The target was a YxeA family protein from Bacillales. Its binding site lay across several beta strands and their adjoining loops, where acidic side chains mingled with hydrophobic ones.

Target sequence: MKKKIGWIIATSTALIAAAPLYYFITLSLYEPSEDLYHFPVPTHAKLVGDNEHGHQYDWSRASEENGIPYGFEMVLKANGWEKGEREGASVYYTKGDHTIDLMSTSKHLDILRVDR

The binder was an antibody Fv, and each chain is numbered sequentially rather than by an antibody convention.

Starting design: VH: QVQLVQSGAEVKKPGSSVKVSCKASGGTLSSNWIHWVRQAPGQGLEWIGRISLNSGETNYNQKFKGRATITADKSTSTAYMELSSLRSEDTAVYYCARPTNKGYNLLAYWGQGTLVTVSS VL: QIQLTQSPSSLSASVGDRVTITCSASSSIFNIYWYQQKPGKAPKAWIYYNDNLLSGVPSRFSGSGSGTDYTLTISSLQPEDFATYYCQQHTPLRFTFGGGTKVEIK

Predicted starting complex, target first:
């Protein structure tokens, strides 16, 4: 009886501790881009284009059909970016006065500044 | 199947206004956005603006800002484009168009077009 | 606002010819779209994100380009390809069309 209660407490404590670890590890997979109002960008995305409108990346996790991974959505929310309406591949995110057009297509991630 | 049905042809005098309707129906691939594009006889395509049937948000080509007004009735899935202070140069076929949720922001579905003729 | 300049505005070609149409942007962009339009009809989506053909578009069509300069190429022109071709770009909240390139029978 005392050993079973000890195991239940130990496993519950381990599960509770795992959530913050997962959260911080996921945050570390993204870094802010100063040119994009500190919008989080996947650390593994390769910058292939940079112009007055924003950044273009090659990223293997980008998907037209599935959009962006849940971890990326979580990081955006954690950094104060509110998800807006989708049009085609575009989903607009807002934080304060800033708007970003996040376009996820197969293998491409385009992150564009919106001049309202 | 996604369908866009527009109102019929109109003949207008200079200085008046025209309001063209576009009823959207069908399609699991449809976006909530409806775009307006015009084409003068023998000329190219010209983007006027767009509206979300969901939010009512609009965006305009700056050329038409102040003359074009795009509205929507969500309950009937109908968008409207009104162009004021008409000139002979506004004689064109006016299209509504709708993007797909596949592919990058392309206008995949088009209405049949509405001819607006501006003459004295 | 981005402006798109298509060249040539029209061309005459024979069946079997290789045809190249250009679209030049006033500043750098990431991607371009192409539409085909036949007389009396609404435009049809043809190529998206530079080089991806829509379903039903023949493989003799291809797209290429980057930065400010983009092309549509027809490797061996067929009778059904005589039409006007438009490029289109998207910046956030705005769409812009090129002036069109009419492809005619020589």
């Amino acid at each position: 009886m005392k050993k079973k209660i000890g195991w239940i407490i130990a496993t519950s404590t381990a599960l509770i501790a795992a959530a913050p670890l997962y959260y911080f590890i996921t945050l570390s997979l993204y870094e802010p881009s100063e040119d994009l109002y500190h919008f989080p960008v996947p650390t593994h995305a390769k910058l292939v284009g940079d112009n007055e409108h924003g950044h273009q990346y090659d990223w293997s996790r980008a998907s037209e059909e599935n959009g962006i991974p849940y971890g990326f959505e979580m990081v955006l929310k954690a950094n104060g970016w509110e998800k807006g309406e989708r049009e085609g591949a575009s989903v607009y995110y807002t934080k304060g006065d800033h708007t970003i057009d996040l376009m996820s297509t197969s293998k491409h991630l385009d992150i564009l500044r919106v001049d309202r | 199947q996604v369908q866009l049905v527009q109102s019929g042809a109109e003949v207008k005098k200079p200085g008046s206004s025209v309001k063209v309707s576009c009823k959207a129906s069908g399609g699991t691939l449809s976006s909530n956005w409806i775009h307006w594009v015009r084409q003068a006889p023998g000329q190219g395509l010209e983007w006027i603006g767009r509206i979300s049937l969901n939010s009512g948000e609009t965006n305009y080509n700056q050329k038409f800002k102040g003359r074009a007004t795009i509205t929507a009735d969500k309950s009937t899935s109908t968008a409207y484009m009104e162009l004021s202070s008409l000139r002979s140069e506004d004689t064109a076929v006016y299209y509504c168009a709708r993007p797909t949720n596949k592919g990058y922001n392309l206008l995949a579905y088009w209405g049949q077009g509405t001819l607006v003729t501006v003459s004295s | 606002q981005i402006q798109l300049t298509q060249s040539p505005s029209s061309l005459s070609a024979s069946v079997g010819d290789r045809v190249t149409i250009t679209c030049s942007a006033s500043s750098s962009i990431f991607n371009i779209y192409w539409y085909q339009q036949k007389p009396g009809k609404a435009p049809k989506a043809w190529i998206y994100y530079n080089d991806n053909l829509l379903s039903g578009v023949p493989s003799r069509f291809s797209g290429s380009g980057s930065g400010t300069d983009y092309t549509l190429t027809i490797s061996s022109l067929q009778p059904e390809d005589f039409a006007t071709y438009y490029c289109q770009q998207h910046t956030p909240l705005r769409f812009t069309f090129g002036g069109g390139t009419k492809v005619e029978i020589k």

All structures and effects described here came from computation, not experiment. Each step was made on the current lead, the best design up to that point.

## Step 1: Heavy-chain S55 and N101

With heavy-chain S55Y+N101D, predicted binding held steady. S55 had hydrogen-bonded to target E85, and tyrosine rested against that glutamate instead. Position 101 stayed peripheral, grazing target R86 in place of G88. Neither replacement was kept.

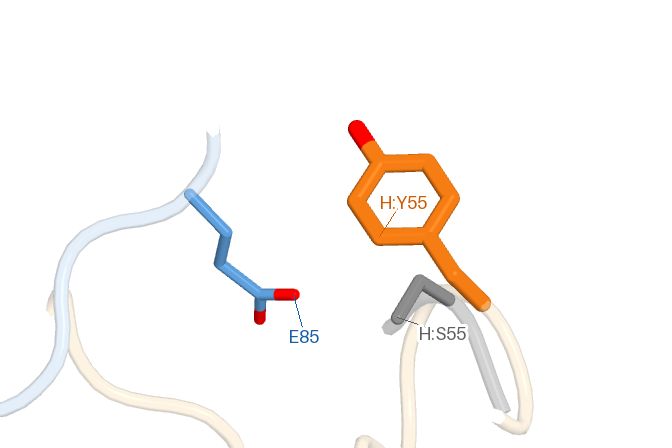
Heavy-chain S55Y is shown beside target E85, with the old side chain gray, the new one orange and the target blue. Each close-up shows one of several predicted models, with close polar atoms joined by dashes; some don't hold up in repeat predictions, and the text doesn't count them.

## Step 2: Heavy-chain Y104 and light-chain F30

Heavy-chain Y104A + light-chain F30Q pushed modelled binding sharply downward. Y104 had leaned on target M103, while F30 had nestled among target G49, N51, G54, H55, Q56 and L112. The variant could not be placed reliably on the target. Losing aromatic packing was a plausible cause, though neither replacement could be blamed alone.

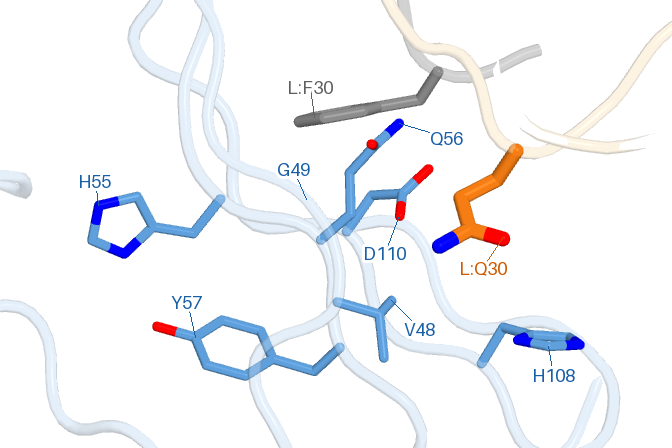
Light-chain F30Q is shown with target G49, H55 and Q56.

## Step 3: Light-chain Y49 and T91

Light-chain Y49F+T91H seemed inconsequential for predicted binding. Without its hydroxyl, residue 49 gave up hydrogen bonds to target Q56 and D110 and lay against target M103 and T105. H91 kept threonine's contact with target H53 and added a hydrogen bond. Gains may have offset losses, and the current lead stayed.

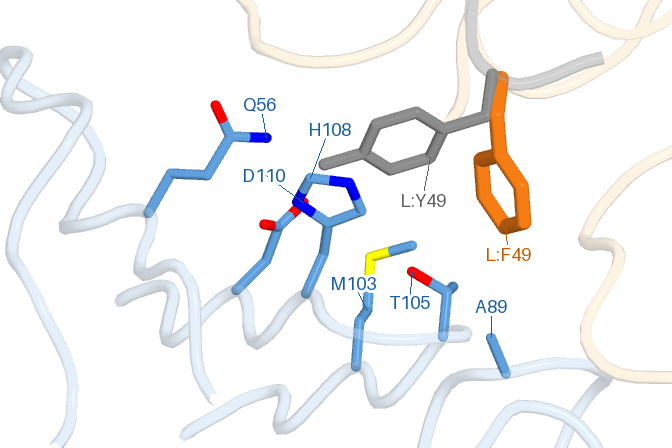
Light-chain Y49F is shown with target Q56, M103, T105 and D110.

## Step 4: Light-chain L93

Light-chain L93G was predicted to impair binding. Leucine had fitted against target Y92, V114 and R116, whereas glycine only brushed Y92. The salt bridge from heavy-chain E57 to target R116 also disappeared. Removing the side chain probably uncovered a hydrophobic patch, and leucine was retained.

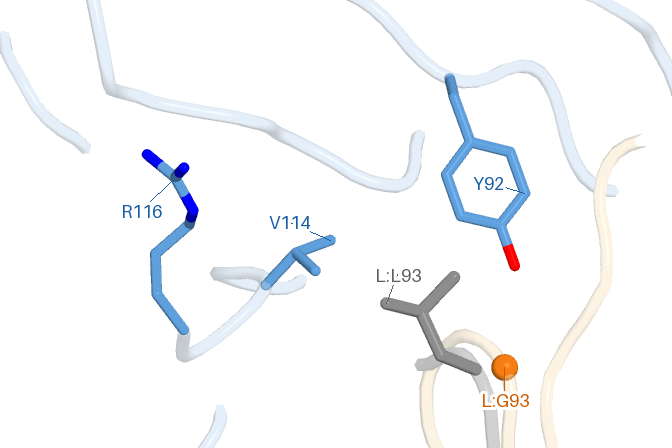
Light-chain L93G is shown with target Y92, V114 and R116.

## Step 5: Heavy-chain R50

When heavy-chain R50M was tried, computed binding stayed level. Arginine had formed a salt bridge with target E87 and a hydrogen bond with target Y92; methionine simply lay against E87. A new hydrogen bond from heavy-chain N54 to target E85 may have compensated. R50 remained in the current lead.

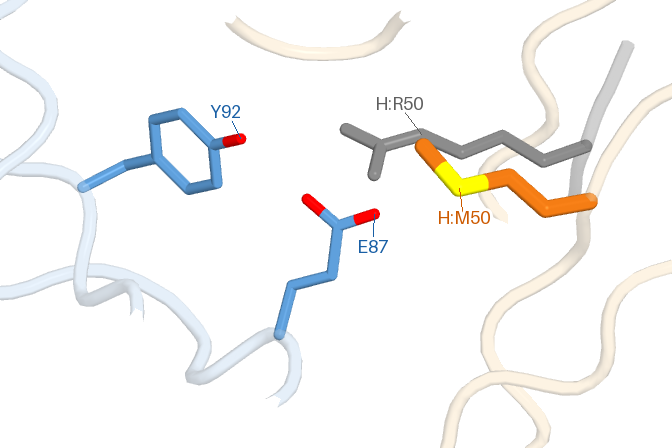
Heavy-chain R50M is shown with target E87 and Y92.

## Step 6: Light-chain P92

Light-chain P92N moved predicted binding upward and entered the current lead. Proline had touched target D101, L112 and V114. Asparagine instead settled against target D115 and hydrogen-bonded to its backbone, which proline's side chain cannot do. That bond may explain the gain, along with new ones from heavy-chain N54 to target E85 and light-chain S27 to target H53.

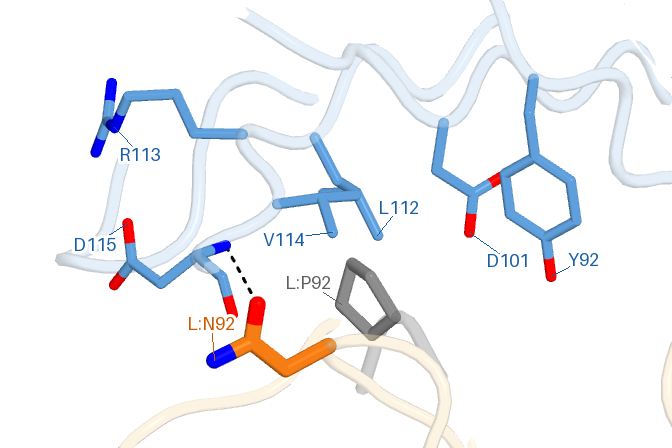
Light-chain P92N is shown with target D101, L112, V114 and D115.

## Step 7: Light-chain S28

Light-chain S28M appeared unfavorable to modelled binding and was set aside. Both residues touched target N51, but the backbone hydrogen bond from position 28 moved from N51 to target H53. Hydrogen bonds from light-chain S27 to H53 and heavy-chain Y104 to target E64 vanished, suggesting that the longer side chain had disturbed the fit.

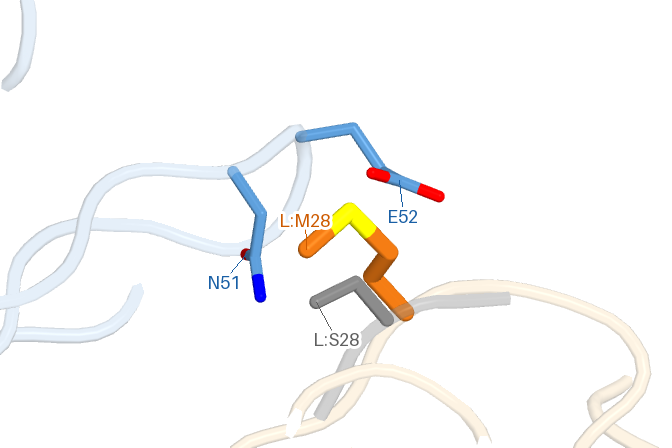
Light-chain S28M is shown with target N51 and E52.

## Step 8: Light-chain N31

Light-chain N31W was computed to weaken binding. Tryptophan preserved the hydrogen bond to target D110 and reached target M103. Despite some further new contacts, hydrogen bonds to target E52, E64 and Y92 were lost elsewhere, perhaps the price of accommodating a large ring. N31 stayed.

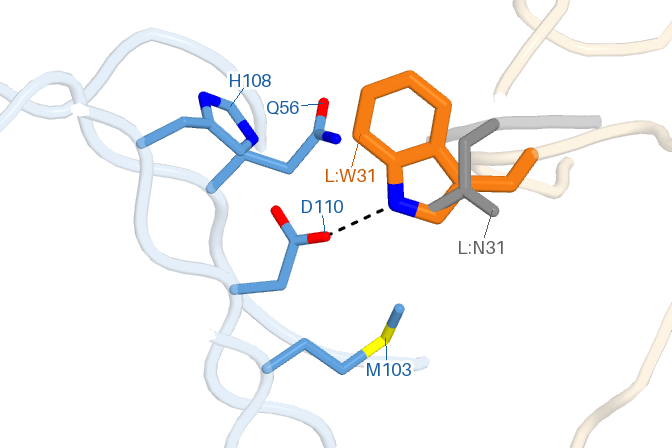
Light-chain N31W is shown with target M103 and D110.

## Step 9: Heavy-chain G103 and light-chain S27

With heavy-chain G103Y + light-chain S27T, predicted binding rose, and both were carried forward. Glycine had made no lasting contact. Tyrosine spread over target E64, E65, N66, G67, R86 and A89, with a hydrogen bond between its backbone and that of E64, although heavy-chain Y104 lost its own bond to E64. Threonine retained serine's hydrogen bonds to target E52 and H53 and added packing against H53. Either replacement could have helped by covering more surface.

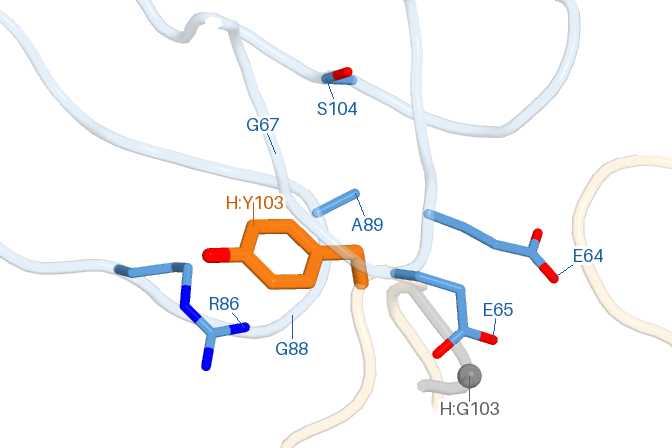
Heavy-chain G103Y is shown with target E64, E65, R86 and A89, with the old binder laid onto the new pose.

## Step 10: Light-chain H90

Light-chain H90V pushed computed binding downward and was not kept. Histidine had only grazed target S90 and M103, and valine made no consistent contact. So small a change in contacts did not readily explain the decline.

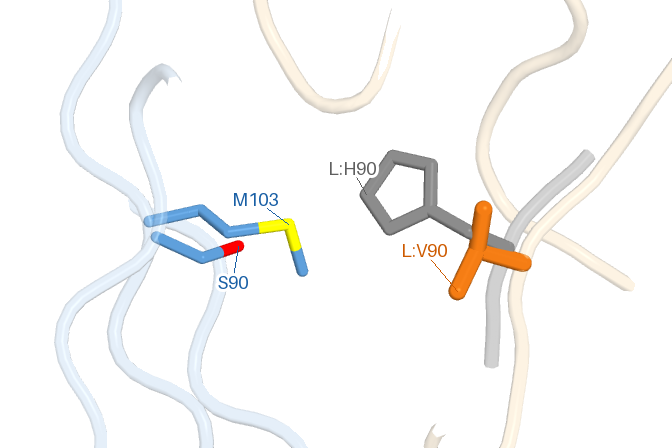
Light-chain H90V is shown with target S90 and M103.

## Step 11: Light-chain F30 and Y49

Light-chain F30W+Y49D looked strongly unfavorable to predicted binding and was discarded. F30 had occupied its patch between target G49 and L112, while Y49 had hydrogen-bonded to target Q56 and D110 and touched T105 and H108. No dependable arrangement emerged for the variant. Tryptophan may have been too large, or aspartate may have been repelled by target D110, but the effects were not separated.

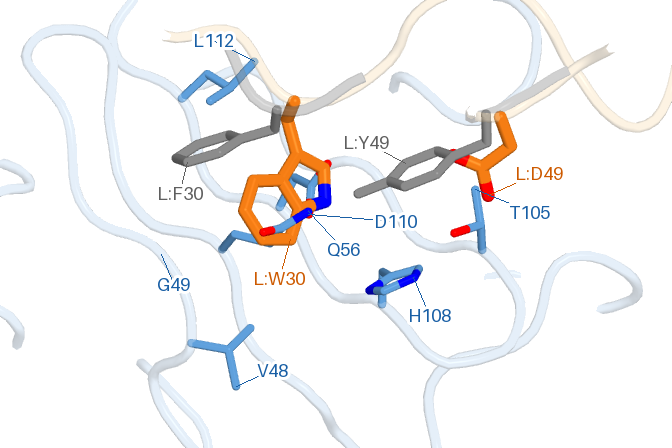
Light-chain F30W+Y49D is shown laid onto the earlier design's pose, with target G49, Q56, D110 and L112.

## Step 12: Heavy-chain P99 and N105

Heavy-chain P99V+N105Q was predicted to improve binding, and the pair joined the current lead. Valine rested on target E87 as proline had. N105 had hydrogen-bonded to target S90 and the backbone of A89; the longer glutamine bonded to the backbones of target E87, A89 and S90 and touched M103. That reach offered a plausible explanation, though valine may also have contributed by reshaping the loop. Some contacts were lost, including the packing of heavy-chain Y103 against target E64.

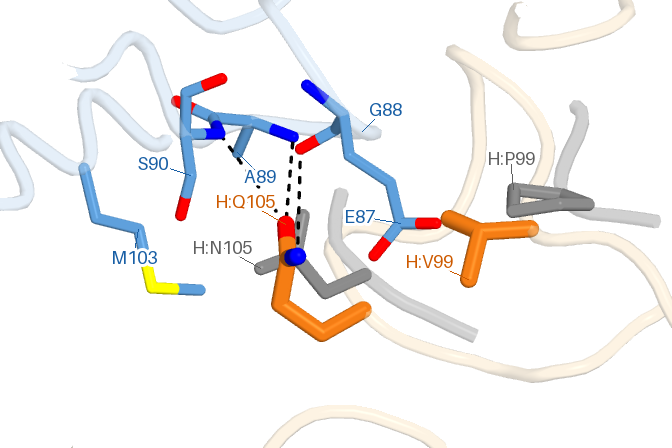
Heavy-chain P99V+N105Q is shown with target E87, A89, S90 and M103.

## Step 13: Heavy-chain Y104 and light-chain L93

With heavy-chain Y104N + light-chain L93Y, modelled binding hardly changed, so the current lead stood. Asparagine lost tyrosine's hydrogen bonds to target S106 but added one to E64 and still touched A89, M103 and T105. Light-chain Y93 covered target Y92 and V114 as leucine had. Both positions seemed to tolerate a substitute that preserved most of the packing, at least in combination.

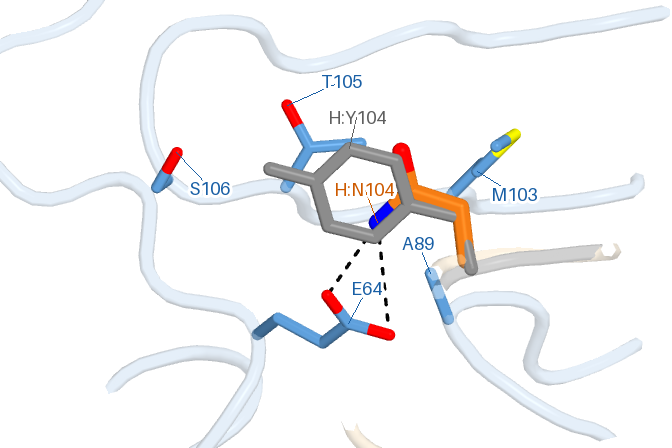
Heavy-chain Y104N is shown with target E64, A89, M103, T105 and S106.

## Step 14: Heavy-chain W33 and V99

Heavy-chain W33R+V99K sent predicted binding downward and was not adopted. W33 had lain across target E85, E87 and Y92 and hydrogen-bonded to the backbone of R86, while V99 had touched E87. Both new side chains formed salt bridges with E87, and arginine also paired with E85. However, heavy-chain positions 33 and 50 both lost contact with target Y92. Matching the target's charge apparently did not repay the lost fit.

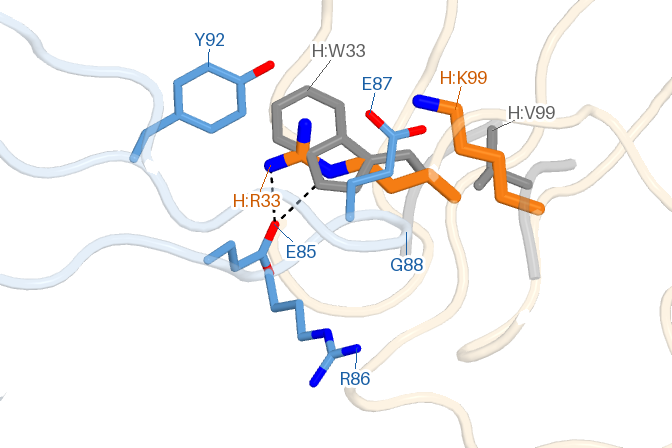
Heavy-chain W33R+V99K is shown with target E85, R86, E87 and Y92.

## What the predictions favored

The best design carried heavy-chain P99V+G103Y+N105Q and light-chain S27T+P92N. Its predicted binding was far better than that of the starting design, and its interface was modelled with confidence.

Final design: VH: QVQLVQSGAEVKKPGSSVKVSCKASGGTLSSNWIHWVRQAPGQGLEWIGRISLNSGETNYNQKFKGRATITADKSTSTAYMELSSLRSEDTAVYYCARVTNKYYQLLAYWGQGTLVTVSS VL: QIQLTQSPSSLSASVGDRVTITCSASTSIFNIYWYQQKPGKAPKAWIYYNDNLLSGVPSRFSGSGSGTDYTLTISSLQPEDFATYYCQQHTNLRFTFGGGTKVEIK

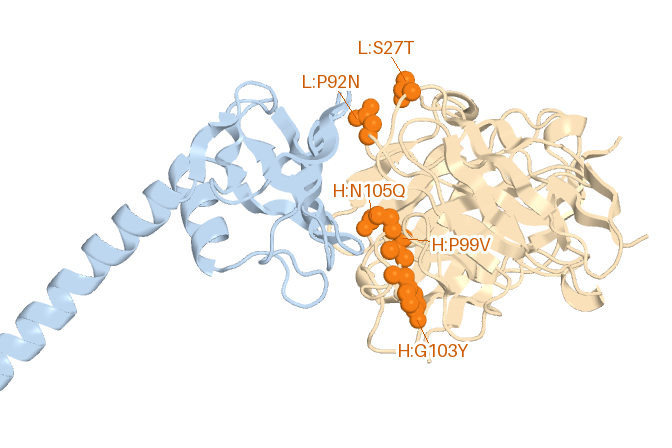
The whole final complex is shown with the target pale blue, the binder pale orange and the side chains that differ from the start as orange spheres.

On the heavy chain, the predictions favored W33, H35 and V99 fitting closely around target E87, with small polar S52 and S55 bonding to E85. They also favored Q105, an amide long enough to reach the target backbone, and a side chain at 104 that covered target A89, M103 and T105. V99 and Q105 were supported only as a pair, as were heavy-chain Y103 and light-chain T27, and Y103 was no longer a prominent contact in the final model.

On the light chain, they favored phenylalanine at 30, an aromatic ring at 49, histidine at 90, asparagine at 92 bonding to the backbone of target D115, and a substantial hydrophobic or aromatic side chain at 93 over target Y92 and V114.

The predictions argued against extra bulk at light-chain 28 and 31, glycine at light-chain 93, and both pairs that replaced light-chain F30. Although the site was acidic, removing one salt bridge at heavy-chain 50 made little predicted difference, and adding positive charge at heavy-chain 33 and 99 together was unfavorable. Overall, the predictions favored close packing and hydrogen bonds to the target backbone over added charge.